# Fitting a minibinder to a helical site on a DUF2508 protein

An arginine, with a long, greasy stem and a charged tip, stands out on the helical face of this target, a DUF2508 domain-containing protein from Clostridia. The structures and binding effects described here are all computational predictions, with no experimental measurements behind them.

Target sequence: MADMMELSVQYRTVGIKCRKRLTELERLLRDDDFSLNEYELKREITMLTAMTRDCIATSNYLKSYFERRQQLESIRRKEAGI

Starting binder, a 70-residue minibinder: MSEERRERSRRLTIEIFAEFFSVVVKALERSEPVRRRFSRRARRYVRWAASLSSSSPSPDVEVLFAAFGA

Structure prediction before any mutation:
Amino acid sequence: MADMMELSVQYRTVGIKCRKRLTELERLLRDDDFSLNEYELKREITMLTAMTRDCIATSNYLKSYFERRQQLESIRRKEAGI
Amino acid sequence: MSEERRERSRRLTIEIFAEFFSVVVKALERSEPVRRRFSRRARRYVRWAASLSSSSPSPDVEVLFAAFGA
């Protein structure tokens, strides 16, 4: 149970780091420094974009799953009359 | 400025990938809902990571290769 919320937080943390790194790489690409490998930089940007979206989506999915499990546990306790 | 900066920049990106894969491995071990949801997307990330850092495989990447990279 708590593992899902912990995982949700970890995914969000990594997603935020991916977004920060993505922003840094986009700035490097814009600066037109052709001594950098432009092709490799674009590939990194593409992958970080996908990872950012996936991390945030997975984080939200795990949070929603945990919250629904909490609601069901609350209902069961009330039905048991304790 | 040029090649040294690019190499440092690439290492920063690889470190984030390693952290991402560490979280994924933990999720695969501990969460059935994530295991079911993640398998197709994991293969894409593993293939891409292999193309970027073939010279520095982490233990977490090796686990993902065993699970998804066949």
């Amino acid at each position: 149970m708590a593992d899902m919320m912990e995982l949700s937080v970890q995914y969000r943390t990594v997603g935020i780091k991916c977004r920060k790194r993505l922003t840094e790489l986009e700035r490097l690409l814009r600066d037109d420094d052709f001594s950098l490998n432009e092709y490799e930089l674009k590939r990194e940007i593409t992958m970080l974009t996908a990872m950012t979206r996936d991390c945030i989506a997975t984080s939200n999915y795990l949070k929603s799953y945990f919250e629904r499990r909490q609601q069901l546990e609350s209902i069961r306790r009330k039905e048991a009359g304790i | 400025m040029s090649e040294e900066r690019r190499e440092r920049s690439r290492r920063l990106t690889i470190e984030i990938f390693a952290e991402f894969f560490s979280v994924v491995v933990k999720a695969l071990e501990r969460s059935e809902p994530v295991r079911r949801r993640f398998s197709r997307r994991a293969r894409r990330y593993v293939r891409w990571a292999a193309s970027l850092s073939s010279s520095s495989p982490s233990p977490d990447v090796e686990v993902l290769f065993a699970a998804f990279g066949a």

The binder presents two helices. The first runs along target residues from Leu7 to that arginine, Arg21, and the second follows the stretch from Arg43 to Tyr65. Each round edits the running best, which is initially the starting binder.

## Round 1: V23S+S51E

Binder Val23, in the first helix, rests against target Gln10 and Tyr11, while binder Ser51, in the second, hydrogen-bonds to target Arg43. Against the running best, V23S+S51E likely loses on predicted binding. The model cannot place the binder with confidence. Serine may offer too little nonpolar surface to Tyr11, but the two edits are not separated here.

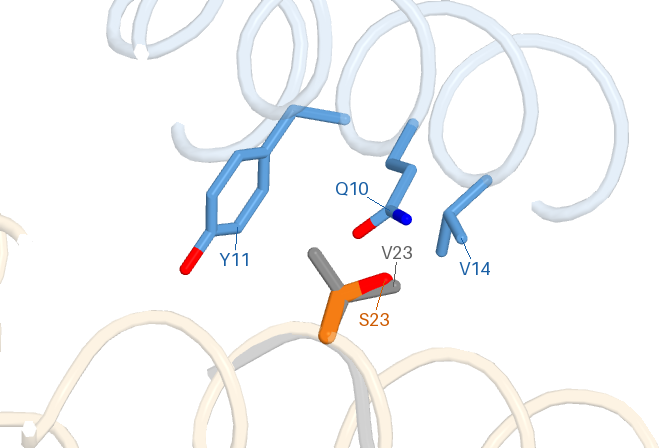
Binder edit V23S near target Gln10, Tyr11 and Val14, with the old side chain gray, the new one orange and target residues blue. The close-ups each come from a single predicted structure, whose polar contacts are dashed; the text goes by what most predictions agree on, which may be fewer bonds.

## Round 2: L12Y+V34I

Binder Leu12 lies against target Arg21, and binder Val34, early in the second helix, meets target Leu62. The variant shows a large loss in predicted affinity. No reliable pose emerges. A bulky tyrosine might fit poorly beside the arginine, though either edit could be responsible.

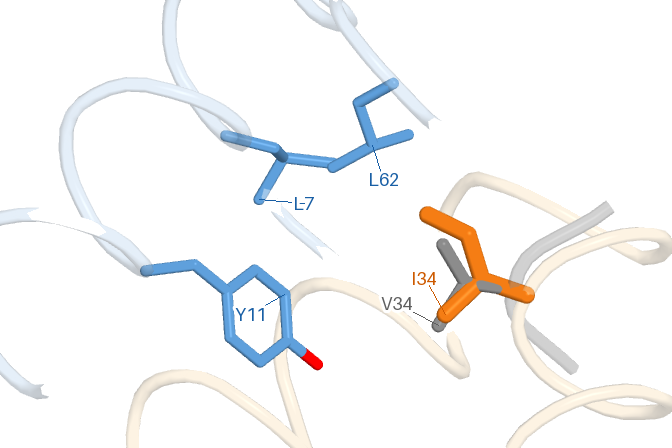
Binder edit V34I near target Leu7, Tyr11 and Leu62.

## Round 3: P33A

Binder Pro33, near the start of the second helix, touches target Met4, Tyr61 and Tyr65. P33A is expected to leave affinity about the same. Alanine keeps only Tyr61, but binder Ser31 picks up Met4, which may offset some lost packing. The proline ring appears dispensable, although the tie leaves it in place.

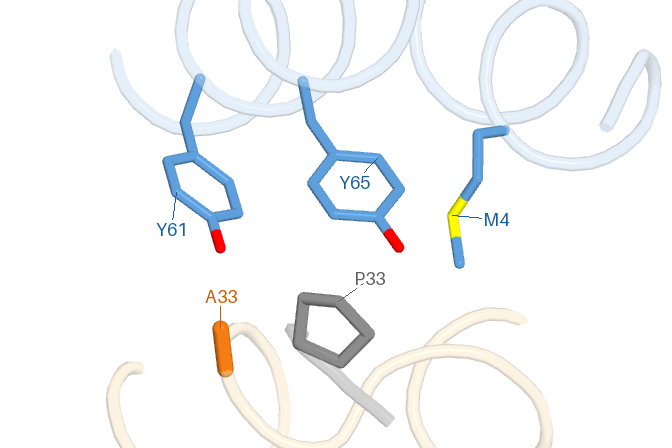
Binder edit P33A near target Met4, Tyr61 and Tyr65.

## Round 4: F17V

Binder Phe17 reaches from the first helix to target Met47, Leu48 and Met51. Against the running best, F17V likely wins on predicted binding and is carried forward. Valine only grazes Met51, but binder Arg44 now meets target Met47, and binder Tyr45 meets target Ala50. Removing the ring may let the second helix settle more closely.

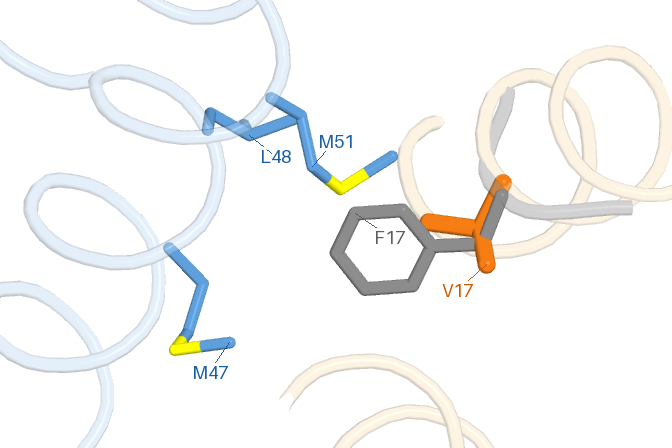
Binder edit F17V near target Met47, Leu48 and Met51.

## Round 5: V34L

Binder Val34 contacts target Leu62. With leucine in its place, computed affinity is essentially unchanged. The longer side chain also reaches target Tyr61, and binder Trp48 adds target Leu48. This extra nonpolar packing brings no clear benefit, so valine stays.

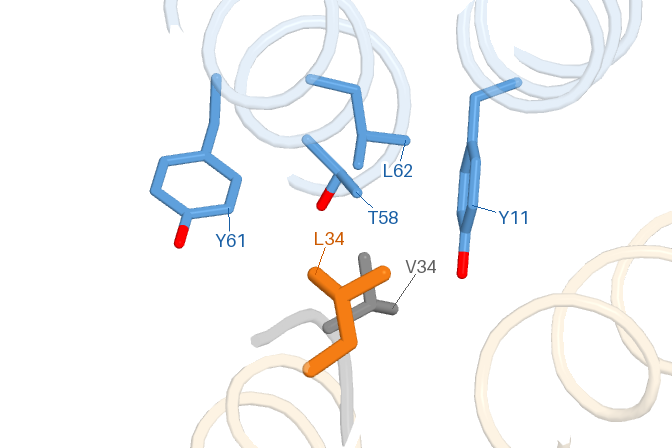
Binder edit V34L near target Tyr11, Thr58, Tyr61 and Leu62.

## Round 6: R5W+V34I

Binder Arg5, early in the first helix, brushes target Leu28, and binder Val34 sits against target Leu62. R5W+V34I is expected to lower affinity. Tryptophan covers target Leu28 and Phe34, and isoleucine keeps Leu62, but binder Thr13 loses its hydrogen bond to target Glu44. The large ring may shift the first helix, although V34I, present in both this loss and round 2, is also suspect.

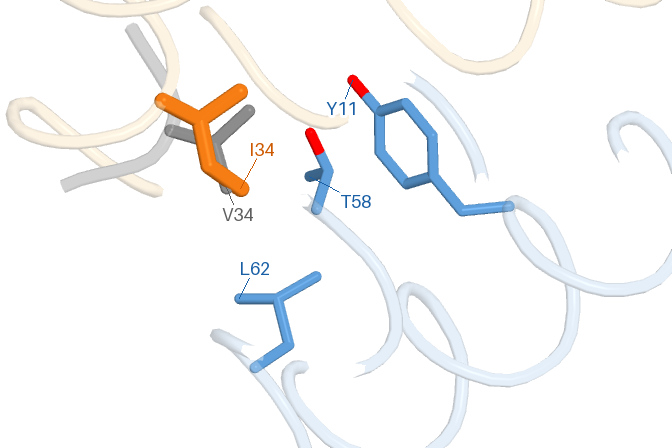
Binder edit V34I near target Tyr11, Thr58 and Leu62.

## Round 7: S51E

In the running best, binder Ser51 has no steady partner on the target. S51E likely ties on predicted binding and is not kept. Glutamate forms a salt bridge with target Arg43, but an exposed ion pair may barely repay the cost of displacing water. The tie makes V23S the likelier cause of the loss in round 1.

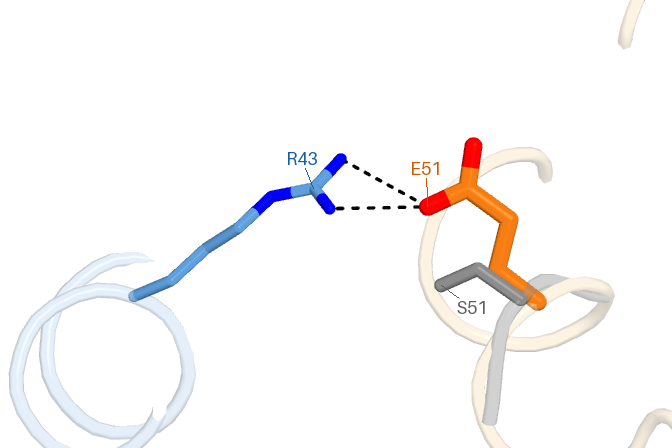
Binder edit S51E near target Arg43.

## Round 8: S9Y+V23M

Binder Ser9 hydrogen-bonds to target Arg21 through both side chain and backbone, while binder Val23 lies against target Gln10 and Tyr11. Predicted affinity falls sharply. The binder has no dependable placement. Both replacements are larger, so crowding is plausible at either site, and tyrosine cannot put its hydroxyl where serine does.

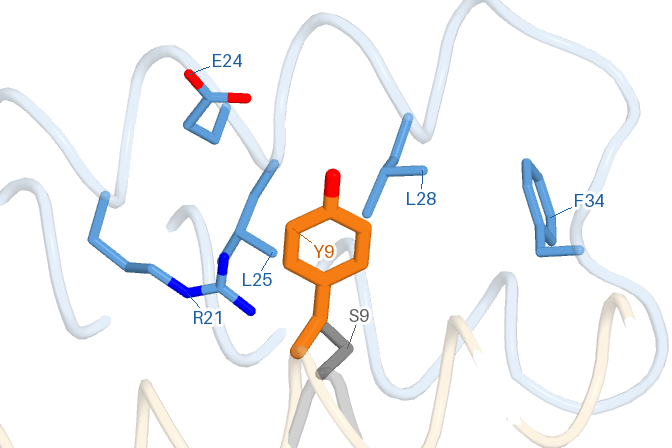
Binder edit S9Y near target Arg21, Glu24, Leu25, Leu28 and Phe34.

## Round 9: E19D+Y45I

Binder Glu19 lies along target Val14 and Lys17, forming a salt bridge with the lysine. Binder Tyr45 covers target Ala50, Met51 and Asp54 and hydrogen-bonds to the aspartate. E19D+Y45I is expected to weaken binding. The shorter Asp19 keeps the salt bridge but loses the packing, and Ile45 touches target Met47 and Met51 with no hydroxyl for Asp54. Either loss could contribute.

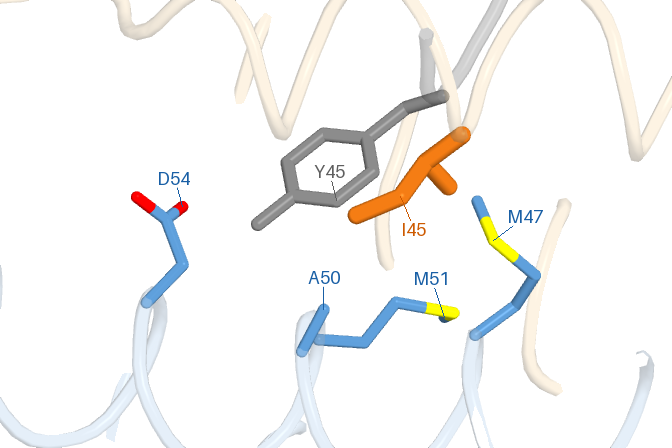
Binder edit Y45I near target Met47, Ala50, Met51 and Asp54.

## Round 10: A27P+R44S

Binder Ala27, late in the first helix, nestles against target Leu7 and Tyr11, and binder Arg44 leans on target Met47. Against the running best, A27P+R44S likely loses heavily on predicted binding. The modelled pose becomes uncertain. Proline lacks a backbone amide hydrogen and may distort the helix, while serine is probably too short to reach Met47.

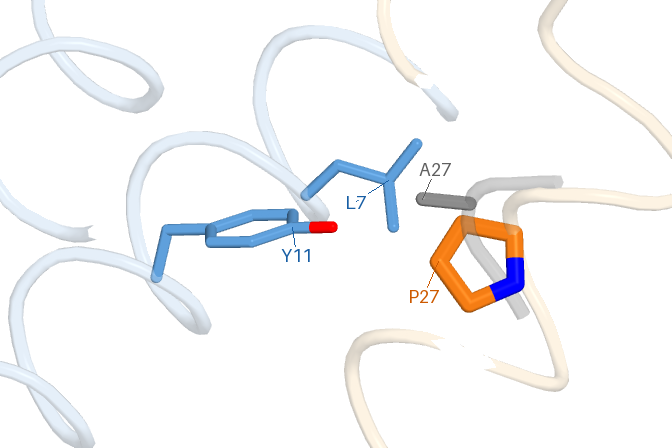
Binder edit A27P near target Leu7 and Tyr11.

## Round 11: R6L+R37N

Binder Arg6 touches target Asn37, and binder Arg37, in the second helix, lies across target Ala57 and Tyr61. The variant shows no real change in computed affinity and is set aside. Leu6 adds target Phe34, and binder Arg5 pairs with target Asp31, while the new asparagine finds no lasting partner. Gains at one end may balance losses at the other.

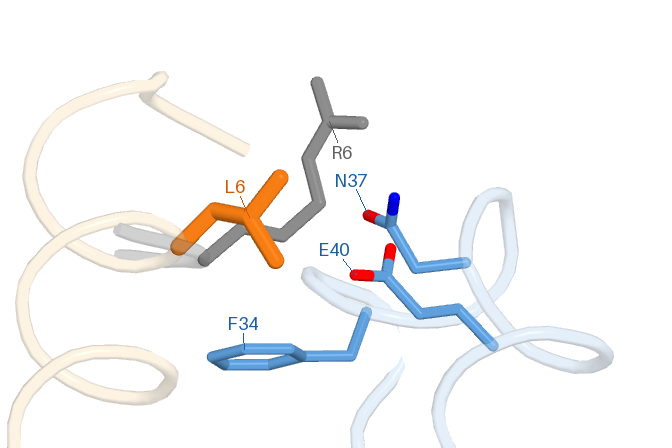
Binder edit R6L near target Phe34, Asn37 and Glu40.

## Round 12: F20H+V34L

Binder Phe20 sits between the target's helices, against Val14, Met51 and Cys55, and binder Val34 touches target Leu62. F20H+V34L is expected to raise affinity, and it becomes the running best. Histidine keeps all three partners and adds target Cys18. Leu34 spans target Thr58, Tyr61 and Leu62, and binder Val23 gains target Val14. Because V34L alone ties on the same background, the gain probably needs histidine, whose smaller ring may fit better, perhaps with help from leucine.

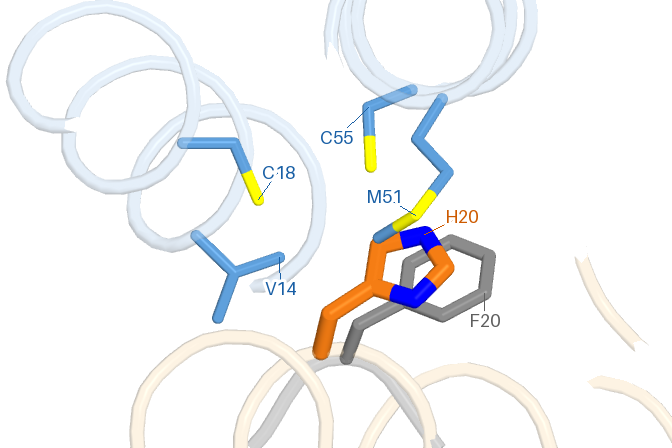
Binder edit F20H near target Val14, Cys18, Met51 and Cys55.

## Round 13: S9R+R30E

Binder Ser9 hydrogen-bonds to target Arg21, and binder Arg30, at the end of the first helix, only skims target Asp3 and Leu7. S9R+R30E likely loses by a wide margin on predicted binding. No trustworthy pose is found. Each edit puts like charges together, Arg9 near Arg21 and Glu30 near Asp3. As in round 8, excess bulk at position 9 may also matter.

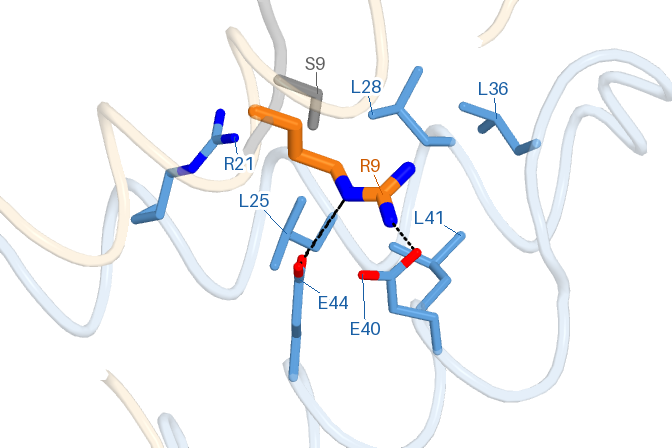
Binder edit S9R near target Arg21, Leu25, Leu28, Leu36, Glu40, Leu41 and Glu44.

## Round 14: R37Y+S51E

Binder Arg37 rests on target Tyr61, while binder Ser51 has no stable contact. The variant suffers a large drop in computed affinity. Tyr37 touches and hydrogen-bonds to target Thr58, and Glu51 pairs with target Arg43. However, binder His20 loses target Cys18, and binder Val23 loses target Val14. The new polar contacts may come at the expense of central packing.

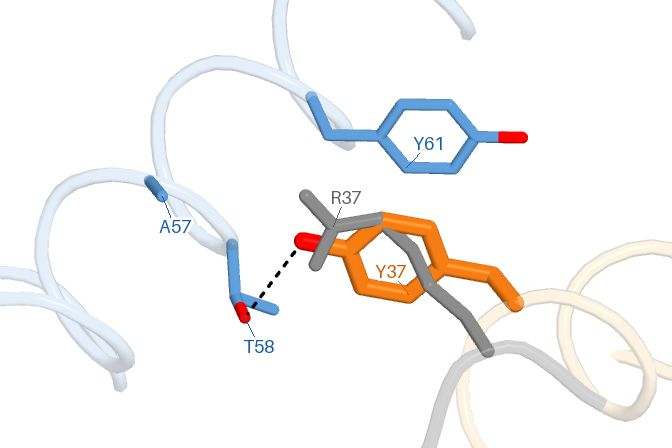
Binder edit R37Y near target Ala57, Thr58 and Tyr61.

## Round 15: T13L+S51E

Binder Thr13 hydrogen-bonds to target Arg21, and binder Ser51 remains unpaired. T13L+S51E is expected to lower affinity greatly. The model yields no convincing complex. Since S51E alone is tolerated in round 7, suspicion falls on leucine, which adds bulk and removes a hydroxyl beside the arginine.

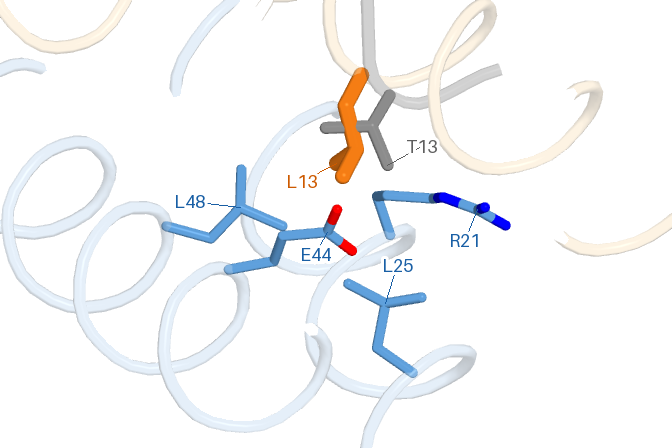
Binder edit T13L near target Arg21, Leu25, Glu44 and Leu48.

## Round 16: R30K+R37K

Binder Arg30 lightly touches target Asp3 and Leu7, and binder Arg37 contacts target Tyr61. Against the running best, R30K+R37K likely loses badly on predicted binding. Lys30 lies against Leu7, Lys37 has no steady partner, and binder His20 and Val23 again lose target Cys18 and Val14. Preserving charge seems insufficient, though these contacts do not explain why the loss is so large.

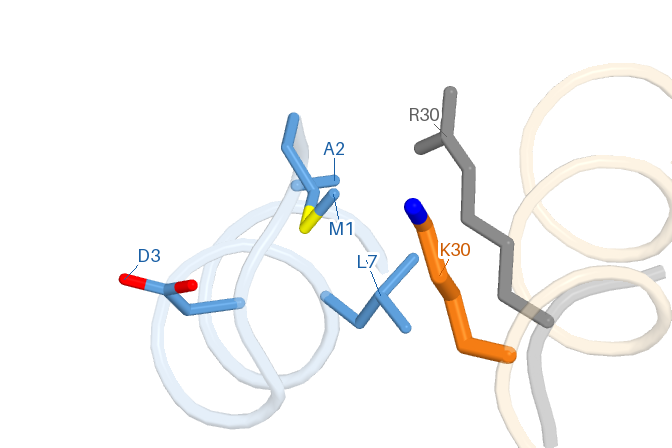
Binder edit R30K near target Met1, Ala2, Asp3 and Leu7.

## Round 17: A27E

Binder Ala27 fits against target Leu7 and Tyr11. The glutamate variant has lower predicted affinity. It keeps both partners and adds a hydrogen bond to Tyr11, yet binder His20 and Val23 slip away from target Cys18 and Val14. The longer, charged side chain may push the first helix out of position.

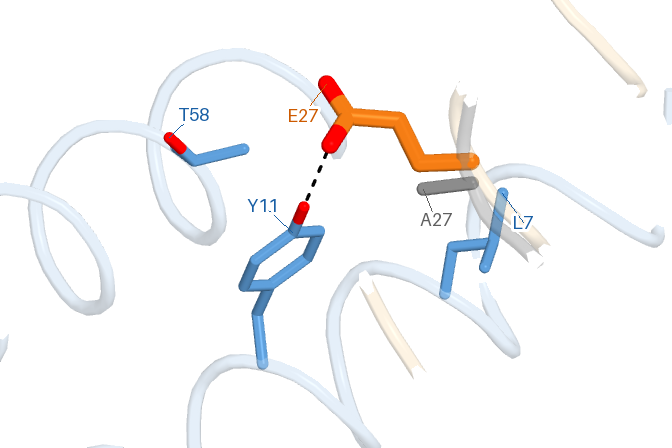
Binder edit A27E near target Leu7, Tyr11 and Thr58.

## Round 18: R37Y

Binder Arg37 lies against target Tyr61. R37Y alone is expected to reduce affinity steeply. Tyrosine only grazes target Thr58 and Tyr61, while binder Ile16 and His20 lose target Cys18, and binder Val23 loses target Val14. This edit could therefore account for round 14. Since asparagine is tolerated in round 11, albeit in a different context, a poorly fitting ring may matter more than the missing arginine.

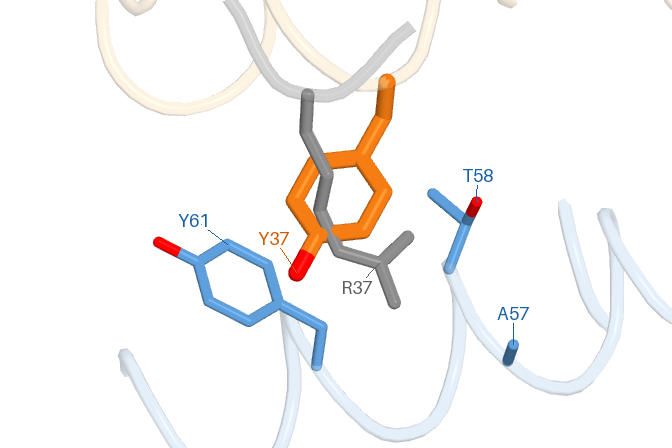
Binder edit R37Y near target Ala57, Thr58 and Tyr61.

## Round 19: P33E+S51E

Binder Pro33 now makes only glancing contact with target Tyr61 and Tyr65, and binder Ser51 has no consistent partner. Against the running best, P33E+S51E likely wins on predicted binding and is adopted. Glu33 packs against Tyr61, and Glu51 forms its salt bridge with target Arg43. The earlier tie for S51E hints that Glu33 matters, but that edit is never tested alone.

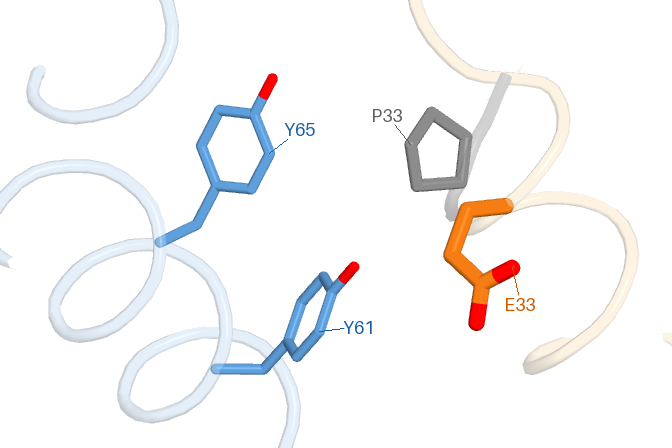
Binder edit P33E near target Tyr61 and Tyr65.

## The resulting design

The best design overall carries F17V+F20H+P33E+V34L+S51E. Its modelled interface is confident, and it is predicted to bind far better than the starting binder.

Final sequence: MSEERRERSRRLTIEIVAEHFSVVVKALERSEELRRRFSRRARRYVRWAAELSSSSPSPDVEVLFAAFGA

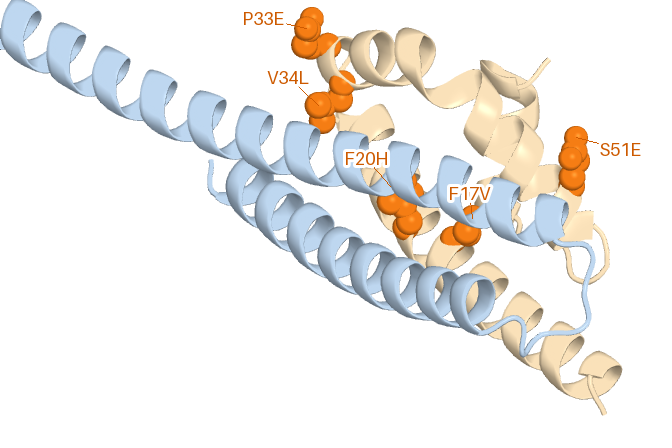
The whole final complex, with the target pale blue, the binder pale orange and the side chains that differ from the start as orange spheres.

## What the target wants from a binder

In the center, the predictions favor modest side chains: valine at binder position 17 against target Met51, and histidine at 20 among target Val14, Cys18, Met51 and Cys55. Compact, nonpolar binder Val23 and Ala27 suit the patch around target Tyr11.

Near target Arg21, they favor keeping the small hydroxyl residues Ser9 and Thr13 in the binder, with Leu12 alongside, although the evidence comes from paired edits. Binder Glu19 supplies both reach and charge for target Lys17.

On the second helix, the favored design uses Tyr45 to cover target Met47 and Met51 and hydrogen-bond to Asp54, with binder Trp48 extending the packing. Binder Glu33, Leu34 and Arg37 gather around target Tyr61. Salt bridges complete the rim, joining binder Arg10, Arg30 and Glu51 to target Glu40, Asp3 and Arg43, respectively.

The predictions disfavor glutamate at binder position 27 and tyrosine at 37. Less certainly, they disfavor bulk at 9, 12 and 13, serine at 23, proline at 27 and lysines at 30 and 37. A new hydrogen bond or salt bridge appears to be a poor trade when it loosens the packing on target Val14 and Cys18.